# A minibinder meets an SCP2 domain

Let's begin with the surface our binder covers. It is a patch of helix, strand and loop on an SCP2 domain-containing protein from Caenorhabditis bovis, where hydrophobic side chains lie among charged ones.

Here is the target: MPSKELSSNFIFGVMRSEIEEGKNEALEKIKGVIEIRITVEGIEKLVFTFDLRSRPGIAKREKLEPKPDAMMTIEDENFVKICSGDLDPVQAFIMRKFVARGDFLLMQNIVAIIGQALRNERRRRREKAAQNPVPEITAHQRAQSVEQH

And here is the starting binder, 65 residues long: DSELVKLFKKSLKAFKKNKNLSPEAKKQMILFLALIISEQTNEGEDPEIIDEFFEQAEEFVKELQ

Predicted complex (target, then binder):
């Protein structure tokens, strides 16, 4: 069953937040325009661009002109695997699991930064959940919910 | 161009034998050749020759793991 929201869309949101906050030191060393096109079964579903030519950078859900310094076209599931560290990007490229044009080193650096941003975001969410535990439910609500647990 | 692909296949074999290159250096050199070859696919090169290159490159990268 297809998801209403692609996993790569969440990744874009996390990375947009990193770029807008301007506190990610790894991004300070990155200059260029990176375009990522996400496909599902070969059909482009998302495009996002990171414009890191200036500080703070810009993240957009559109292709920018002129041509980007690095471009990638990749299936949603493979992009998620690369960013999470479950798939080596060099091996994936050799296996032709995605198309890349332009500055591949720039792309590798961005993917590594995205991976770290995702790990940090997951940690932040766990810490926030621990600070705001689920309110205690009443006895009758608890009885109803037991079948669901 | 088929001559370029044949040169790159020869280069893969040379990288494989070179004891002075680290596995990471070999991986980056394979990647560089693959990036060049990937662009040649759109220039009318024989698909079978391209496929043979990528098959050799994939095998080599797996051996470096």
């Amino acid at each position: 069953m297809p998801s209403k929201e692609l996993s790569s869309n969440f990744i874009f949101g996390v990375m947009r937040s990193e770029i807008e906050e301007g506190k990610n030191e790894a991004l300070e060393k990155i200059k260029g325009v990176i375009e990522i096109r996400i496909t599902v079964e070969g059909i482009e579903k998302l495009v996002f661009t990171f414009d890191l030519r200036s500080r703070p950078g810009i993240a957009k859900r559109e292709k920018l002109e002129p041509k980007p310094d690095a471009m990638m076209t990749i299936e949603d599931e493979n992009f998620v695997k690369i960013c999470s560290g479950d798939l080596d990007p060099v091996q994936a490229f050799i296996m032709r699991k995605f198309v890349a044009r332009g500055d591949f080193l720039l792309m590798q650096n961005i993917v590594a930064i995205i991976g770290q941003a995702l790990r940090n975001e997951r940690r932040r969410r766990r810490e926030k959940a621990a600070q705001n535990p689920v309110p205690e439910i009443t006895a009758h609500q608890r009885a109803q919910s037991v079948e669901q647990h | 161009d088929s001559e370029l692909v044949k040169l790159f296949k020869k280069s893969l074999k040379a990288f494989k034998k070179n004891k002075n290159l680290s596995p990471e250096a070999k991986k980056q050199m394979i990647l560089f050749l693959a990036l060049i070859i990937s662009e040649q696919t759109n220039e009318g090169e024989d698909p079978e020759i391209i496929d043979e290159f990528f098959e050799q490159a994939e095998e080599f990268v797996k051996e470096l793991q």

Every structure and every verdict on binding here comes from computer prediction, not from measurement.

The binder faces the target with its second and third helices. We compare each design with the baseline, meaning the best design so far. Mutated residues always belong to the binder.

## Phe54Asp

Phe54, on helix 3, rests against the target's Ile94 and Arg96. We make it aspartate, and the result is a large predicted loss, with no reliable placement on the target. Aspartate might seem a good partner for arginine, but it probably leaves Ile94 without hydrophobic cover.

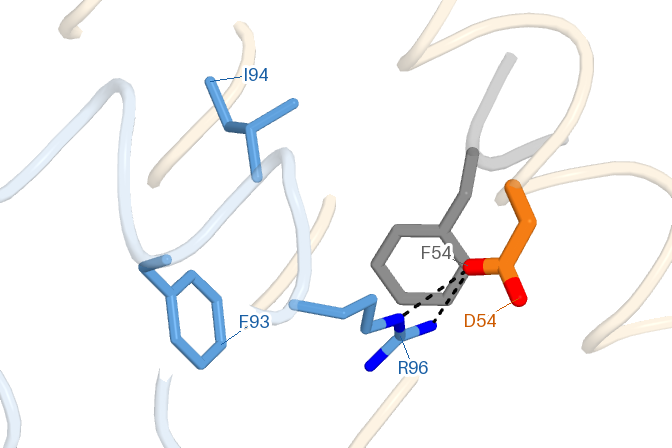
Phe54Asp near the target's Phe93, Ile94 and Arg96, with the old side chain gray, the new one orange and target residues blue. These views use one predicted model apiece and draw its polar contacts as dashes; some don't hold up in repeat predictions, and the text doesn't count them.

## Ala34Arg and Ser38Lys

Over on helix 2, Ala34 sits against the target's Phe93, while Ser38 grazes Phe93 and Arg101. This design is predicted to bind much worse, and its position is uncertain. Long, positive side chains may crowd Phe93 or repel Arg101.

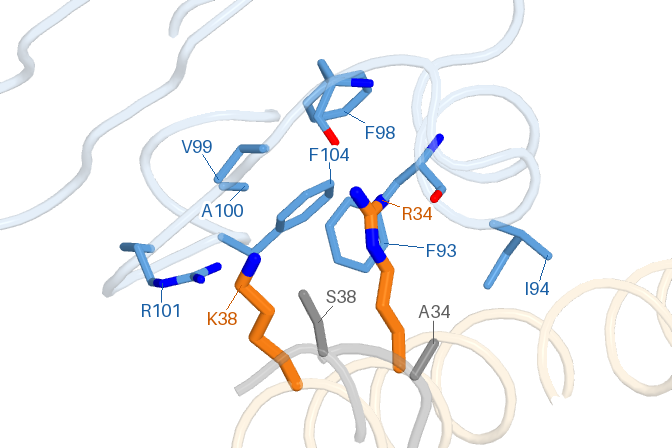
Ala34Arg and Ser38Lys, laid onto the baseline pose, near the target's Phe93, Ile94, Arg101 and Phe104.

## Ala57Pro and Glu58Gln

Ala57 brushes the target's Ile94, and Glu58 lies along Met95. The predicted effect is strongly negative, leaving no dependable pose. Proline could disrupt helix 3, though we can't separate it from the glutamine.

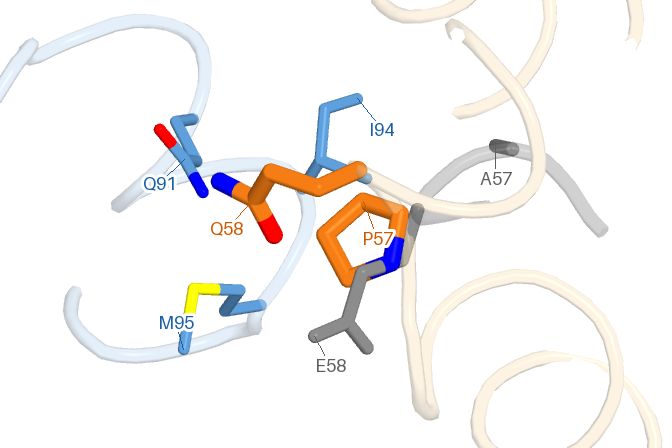
Ala57Pro and Glu58Gln, laid onto the baseline pose, near the target's Gln91, Ile94 and Met95.

## Ala34Gly and Lys62Tyr

Now Ala34 gives up the methyl group that meets the target's Phe93, and Lys62, which just reaches Gln91, becomes aromatic. Together they are predicted to weaken binding sharply. The complex is too uncertain to read, but glycine plausibly costs both packing and helix stability.

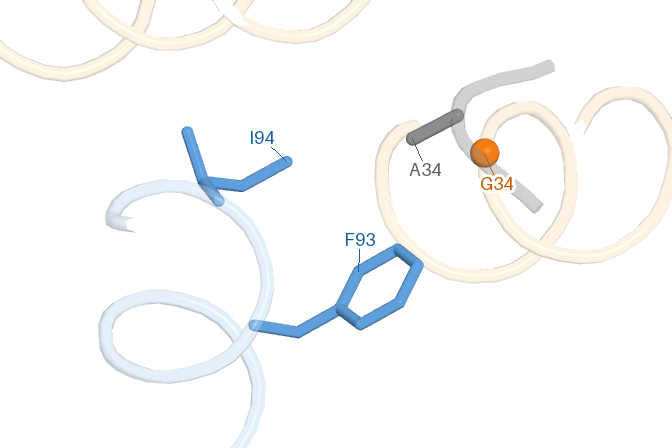
Ala34Gly beside the target's Phe93 and Ile94.

## Leu35Asn

Leu35 nestles against the target's Phe93 and Phe104. Asparagine here gives a predicted loss and no settled pose. A polar amide is probably a poor substitute for hydrocarbon against aromatic rings.

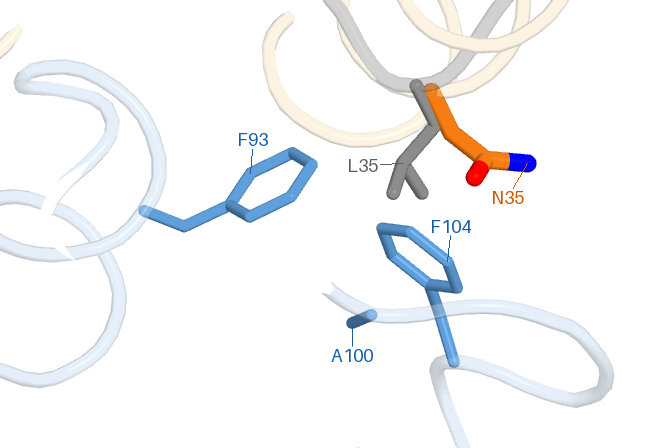
Leu35Asn near the target's Phe93, Ala100 and Phe104.

## Lys27Tyr and Glu58Val

Lys27, on helix 2, forms a salt bridge with the target's Asp88 and leans on Val90; Glu58 touches Met95. These mutations are predicted to be very damaging, and the binder's placement becomes doubtful. Tyrosine can't form that bridge and valine is a poor helix former, so either could contribute.

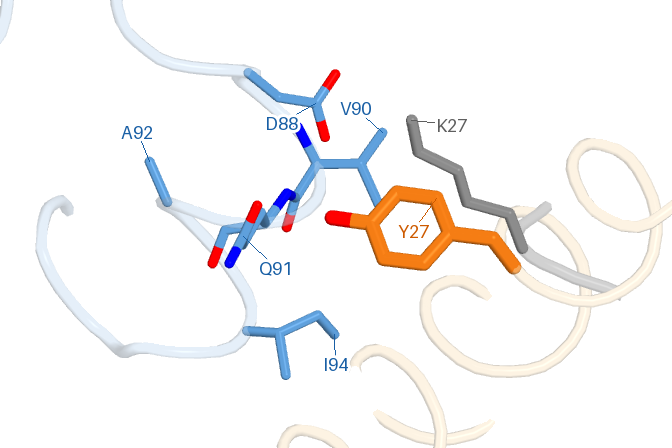
Lys27Tyr, laid onto the baseline pose, near the target's Asp88, Val90 and Gln91.

## Asp51His

Asp51, on helix 3, makes a salt bridge with the target's Arg96. Histidine brings a large predicted loss, with no trustworthy pose. This mutation comes alone, suggesting that the negative charge opposite Arg96 matters.

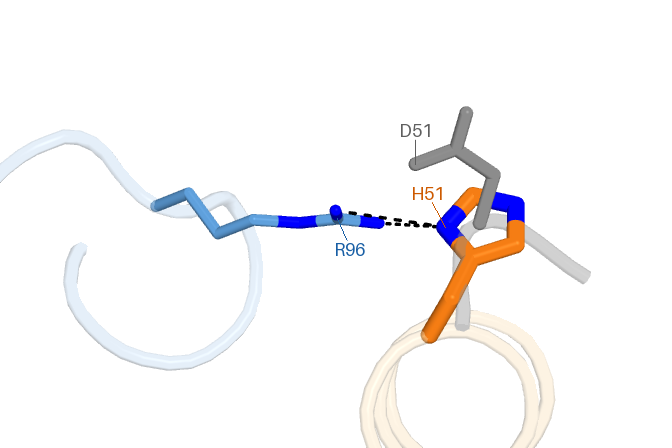
Asp51His beside the target's Arg96.

## Ala34Gly and Glu39Pro

Both mutations fall in helix 2, where Ala34 meets the target's Phe93 and Glu39 lies against Arg101. The pair is predicted to bind far worse. We get no clear pose, perhaps because glycine and proline both destabilize helices.

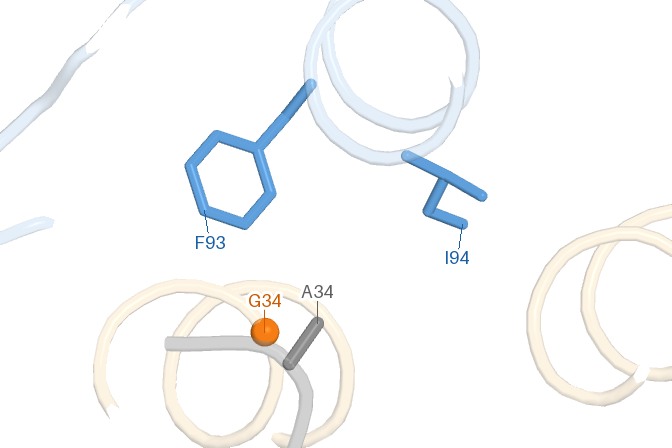
Ala34Gly near the target's Phe93 and Ile94.

## Leu7Ser and Leu35Ile

Leu7, on helix 1, has no steady target contact, whereas Leu35 touches the target's Phe93 and Phe104. The predicted effect is negative, and the docking is uncertain. Isoleucine branches closer to the backbone and may fit those rings less well, but the serine could also play a part.

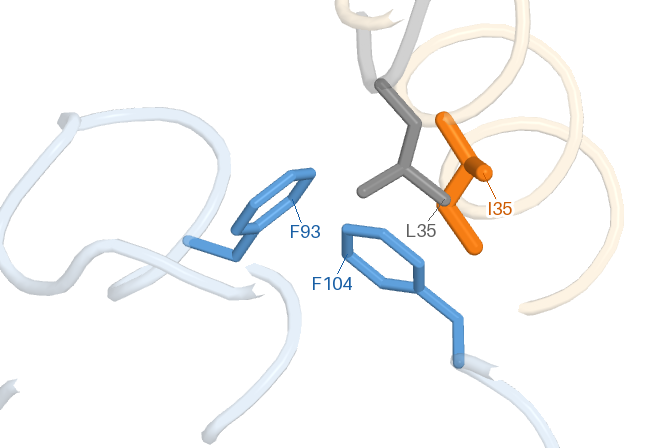
Leu35Ile between the target's Phe93 and Phe104.

## Ala34Thr and Leu35Met

These neighbors share the target's Phe93, and Leu35 also reaches Phe104. Changing both is predicted to weaken binding, and no convincing arrangement emerges. Threonine adds polar bulk and methionine adds flexibility; either might spoil a close fit.

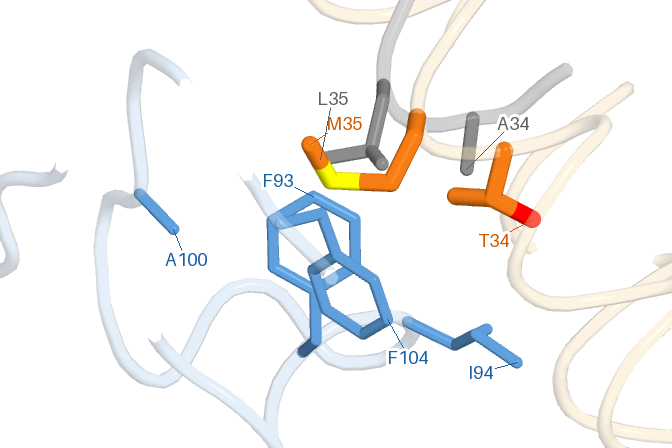
Ala34Thr and Leu35Met near the target's Phe93, Ile94 and Phe104.

## Ser38Leu and Glu58Ala

Ser38 lightly touches the target's Phe93 and Arg101, and Glu58 rests on Met95. Here we see a predicted loss, without a reliable pose. Leucine may be too large for position 38, or alanine too short to cover Met95.

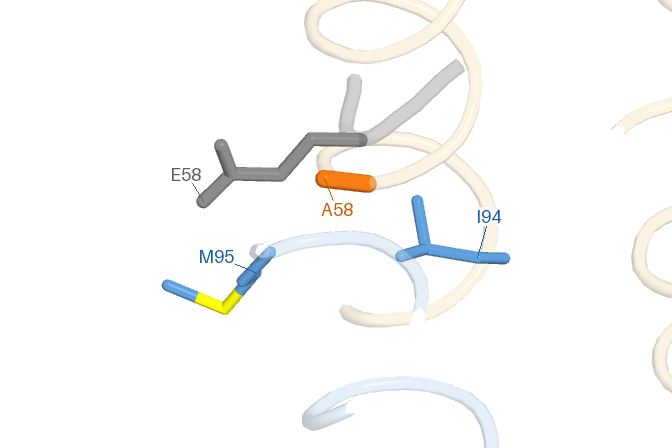
Glu58Ala near the target's Ile94 and Met95.

## Leu7Ser and Phe54Leu

Leu7 has no lasting hold on the target, while Phe54 lies against its Ile94 and Arg96. This combination gives a large predicted gain and becomes the baseline.

Leu54 keeps those partners, and Ser7 still makes no steady contact, but the pose shifts. Ala34 picks up the target's Ile94 and Phe104, and Leu35 gains Leu105. Meanwhile, Lys27 lets go of Asp88 and Val90, and Leu31 leaves Phe93. A smaller side chain that stays hydrophobic, unlike aspartate, may let the helices settle better. Still, neither mutation appears alone, so we can't divide the credit.

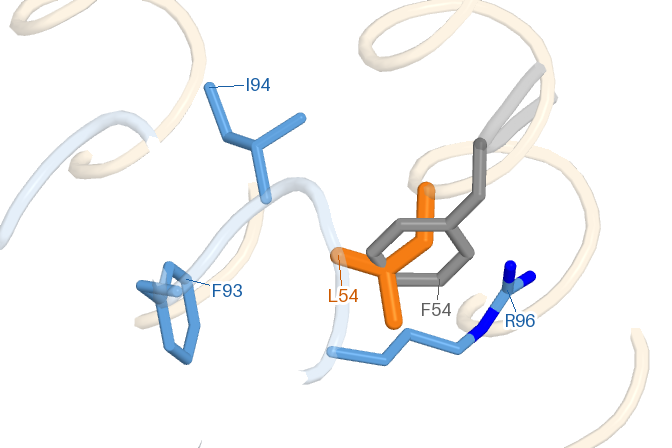
Phe54Leu near the target's Phe93, Ile94 and Arg96.

## Gln40Met

Gln40, on helix 2, makes no steady contact with the target. Methionine is predicted to strengthen binding greatly, so it joins the baseline.

Met40 makes no steady contact either. Elsewhere, Ser38 now presses on the target's Phe93, and Val61 loses Ile94. These contacts don't readily explain the gain; better packing within the binder is one possibility.

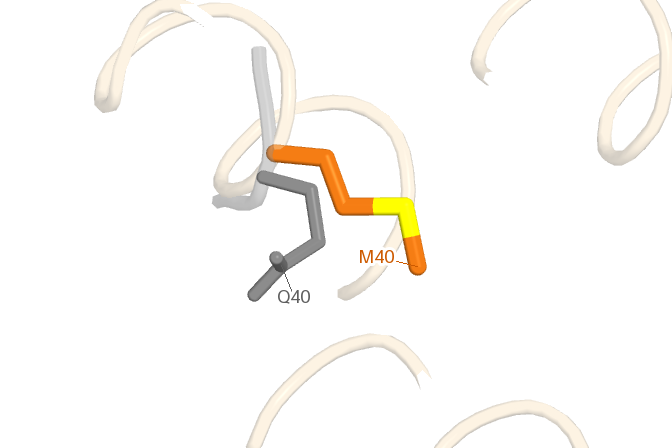
Gln40Met, with no target residue close enough to be drawn.

## Thr41Ile and Glu43Arg

Further along helix 2, Thr41 rests on the target's Arg101, and Glu43 has no regular target partner. The predicted effect is positive, and we carry both mutations forward.

Ile41 keeps Arg101 and also reaches Phe93, while Arg43 has no steady contact. Extra hydrophobic packing is a plausible reason, although the charge reversal could act indirectly.

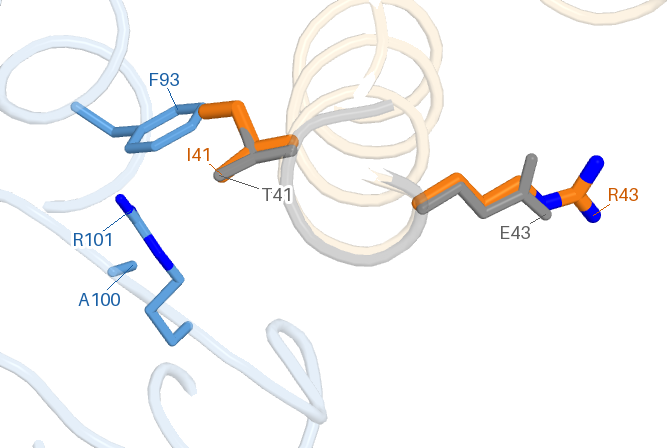
Thr41Ile and Glu43Arg, with the target's Phe93, Ala100 and Arg101.

## Ala57Phe

In the current baseline, Ala57 sits snugly on the target's Ile94. Phenylalanine is predicted to be highly damaging, and the pose becomes unreliable. There is probably too little room for a ring.

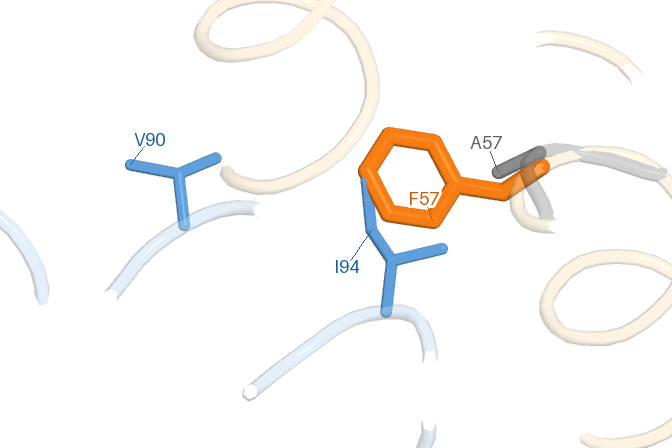
Ala57Phe, laid onto the baseline pose, near the target's Val90 and Ile94.

## Leu35Ala and Glu58Ile

Leu35 now lies against the target's Phe104 and Leu105, and Glu58 against Met95. This design is predicted to bind worse. Ala35 only skims its partners, while Ile58 keeps Met95 and adds Ile94. The packing lost at position 35 may outweigh that addition, or isoleucine may itself be unfavorable.

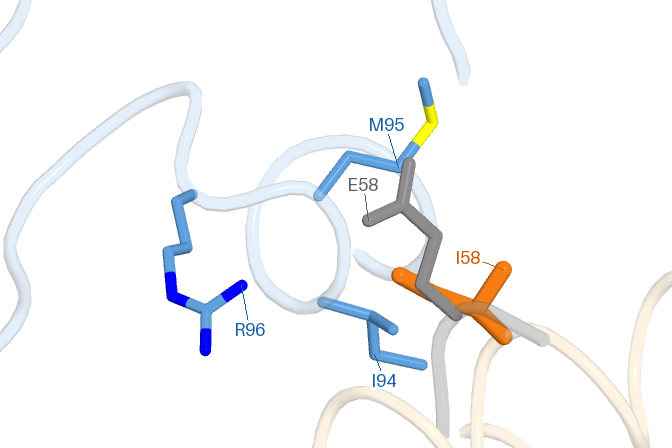
Glu58Ile near the target's Ile94, Met95 and Arg96.

## Ile41Leu and Glu55Asp

Ile41 contacts the target's Phe93 and Arg101, and Glu55, on helix 3, grazes Arg96. The mutations are predicted to be tolerated, with essentially no change, and the baseline stands. Leu41 keeps the same partners, and Asp55 forms a salt bridge with Arg96. That bridge may add little because Asp51 already pairs with this arginine.

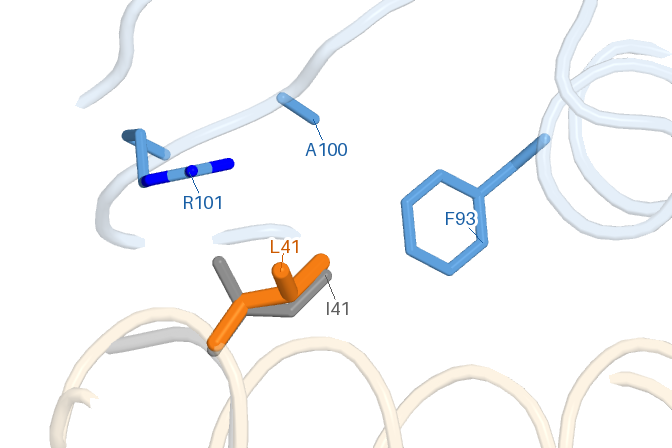
Ile41Leu near the target's Phe93, Ala100 and Arg101.

## What this target wants

Our best design carries Leu7Ser, Gln40Met, Thr41Ile, Glu43Arg and Phe54Leu. It is predicted to bind far better than the start, with a confidently modelled interface.

Its sequence is: DSELVKSFKKSLKAFKKNKNLSPEAKKQMILFLALIISEMINRGEDPEIIDEFLEQAEEFVKELQ

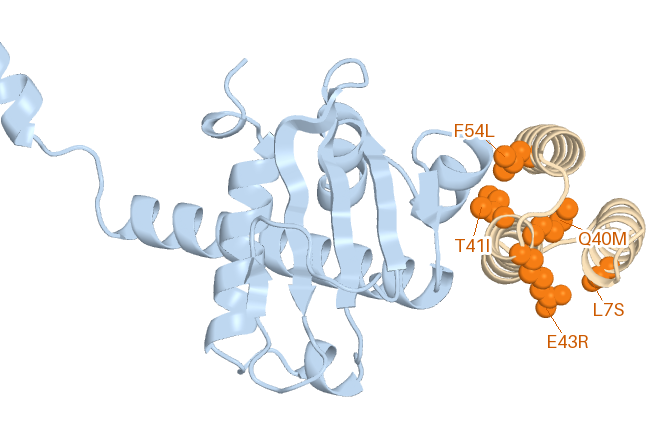
The final complex, with the target pale blue, the binder pale orange and side chains that differ from the start as orange spheres.

The predictions favor closely fitted hydrophobic packing. On helix 2, Leu31 and Leu35 cover the target's Phe104 and Leu105, while Ala34, Ile37, Ser38 and Ile41 gather around Phe93. Leucine is preferred at 35, and isoleucine or leucine suits 41. Small residues seem best at 34 and 38, though the evidence there comes from paired mutations. Away from the interface, methionine is favored at 40.

On helix 3, the predictions favor leucine at 54 and alanine at 57 against the target's Ile94, with Glu58 on Met95 and Val61 on Gln91. Polar contacts complete the interface: the binder's Asp51 holds Arg96 through a salt bridge and a backbone hydrogen bond, and its Asn42 hydrogen-bonds to the backbone of Gly102.

Finally, the predictions argue against removing the charge at 51, putting aspartate at 54 or asparagine at 35, crowding position 57 and, more tentatively, placing glycine or proline within the contact helices.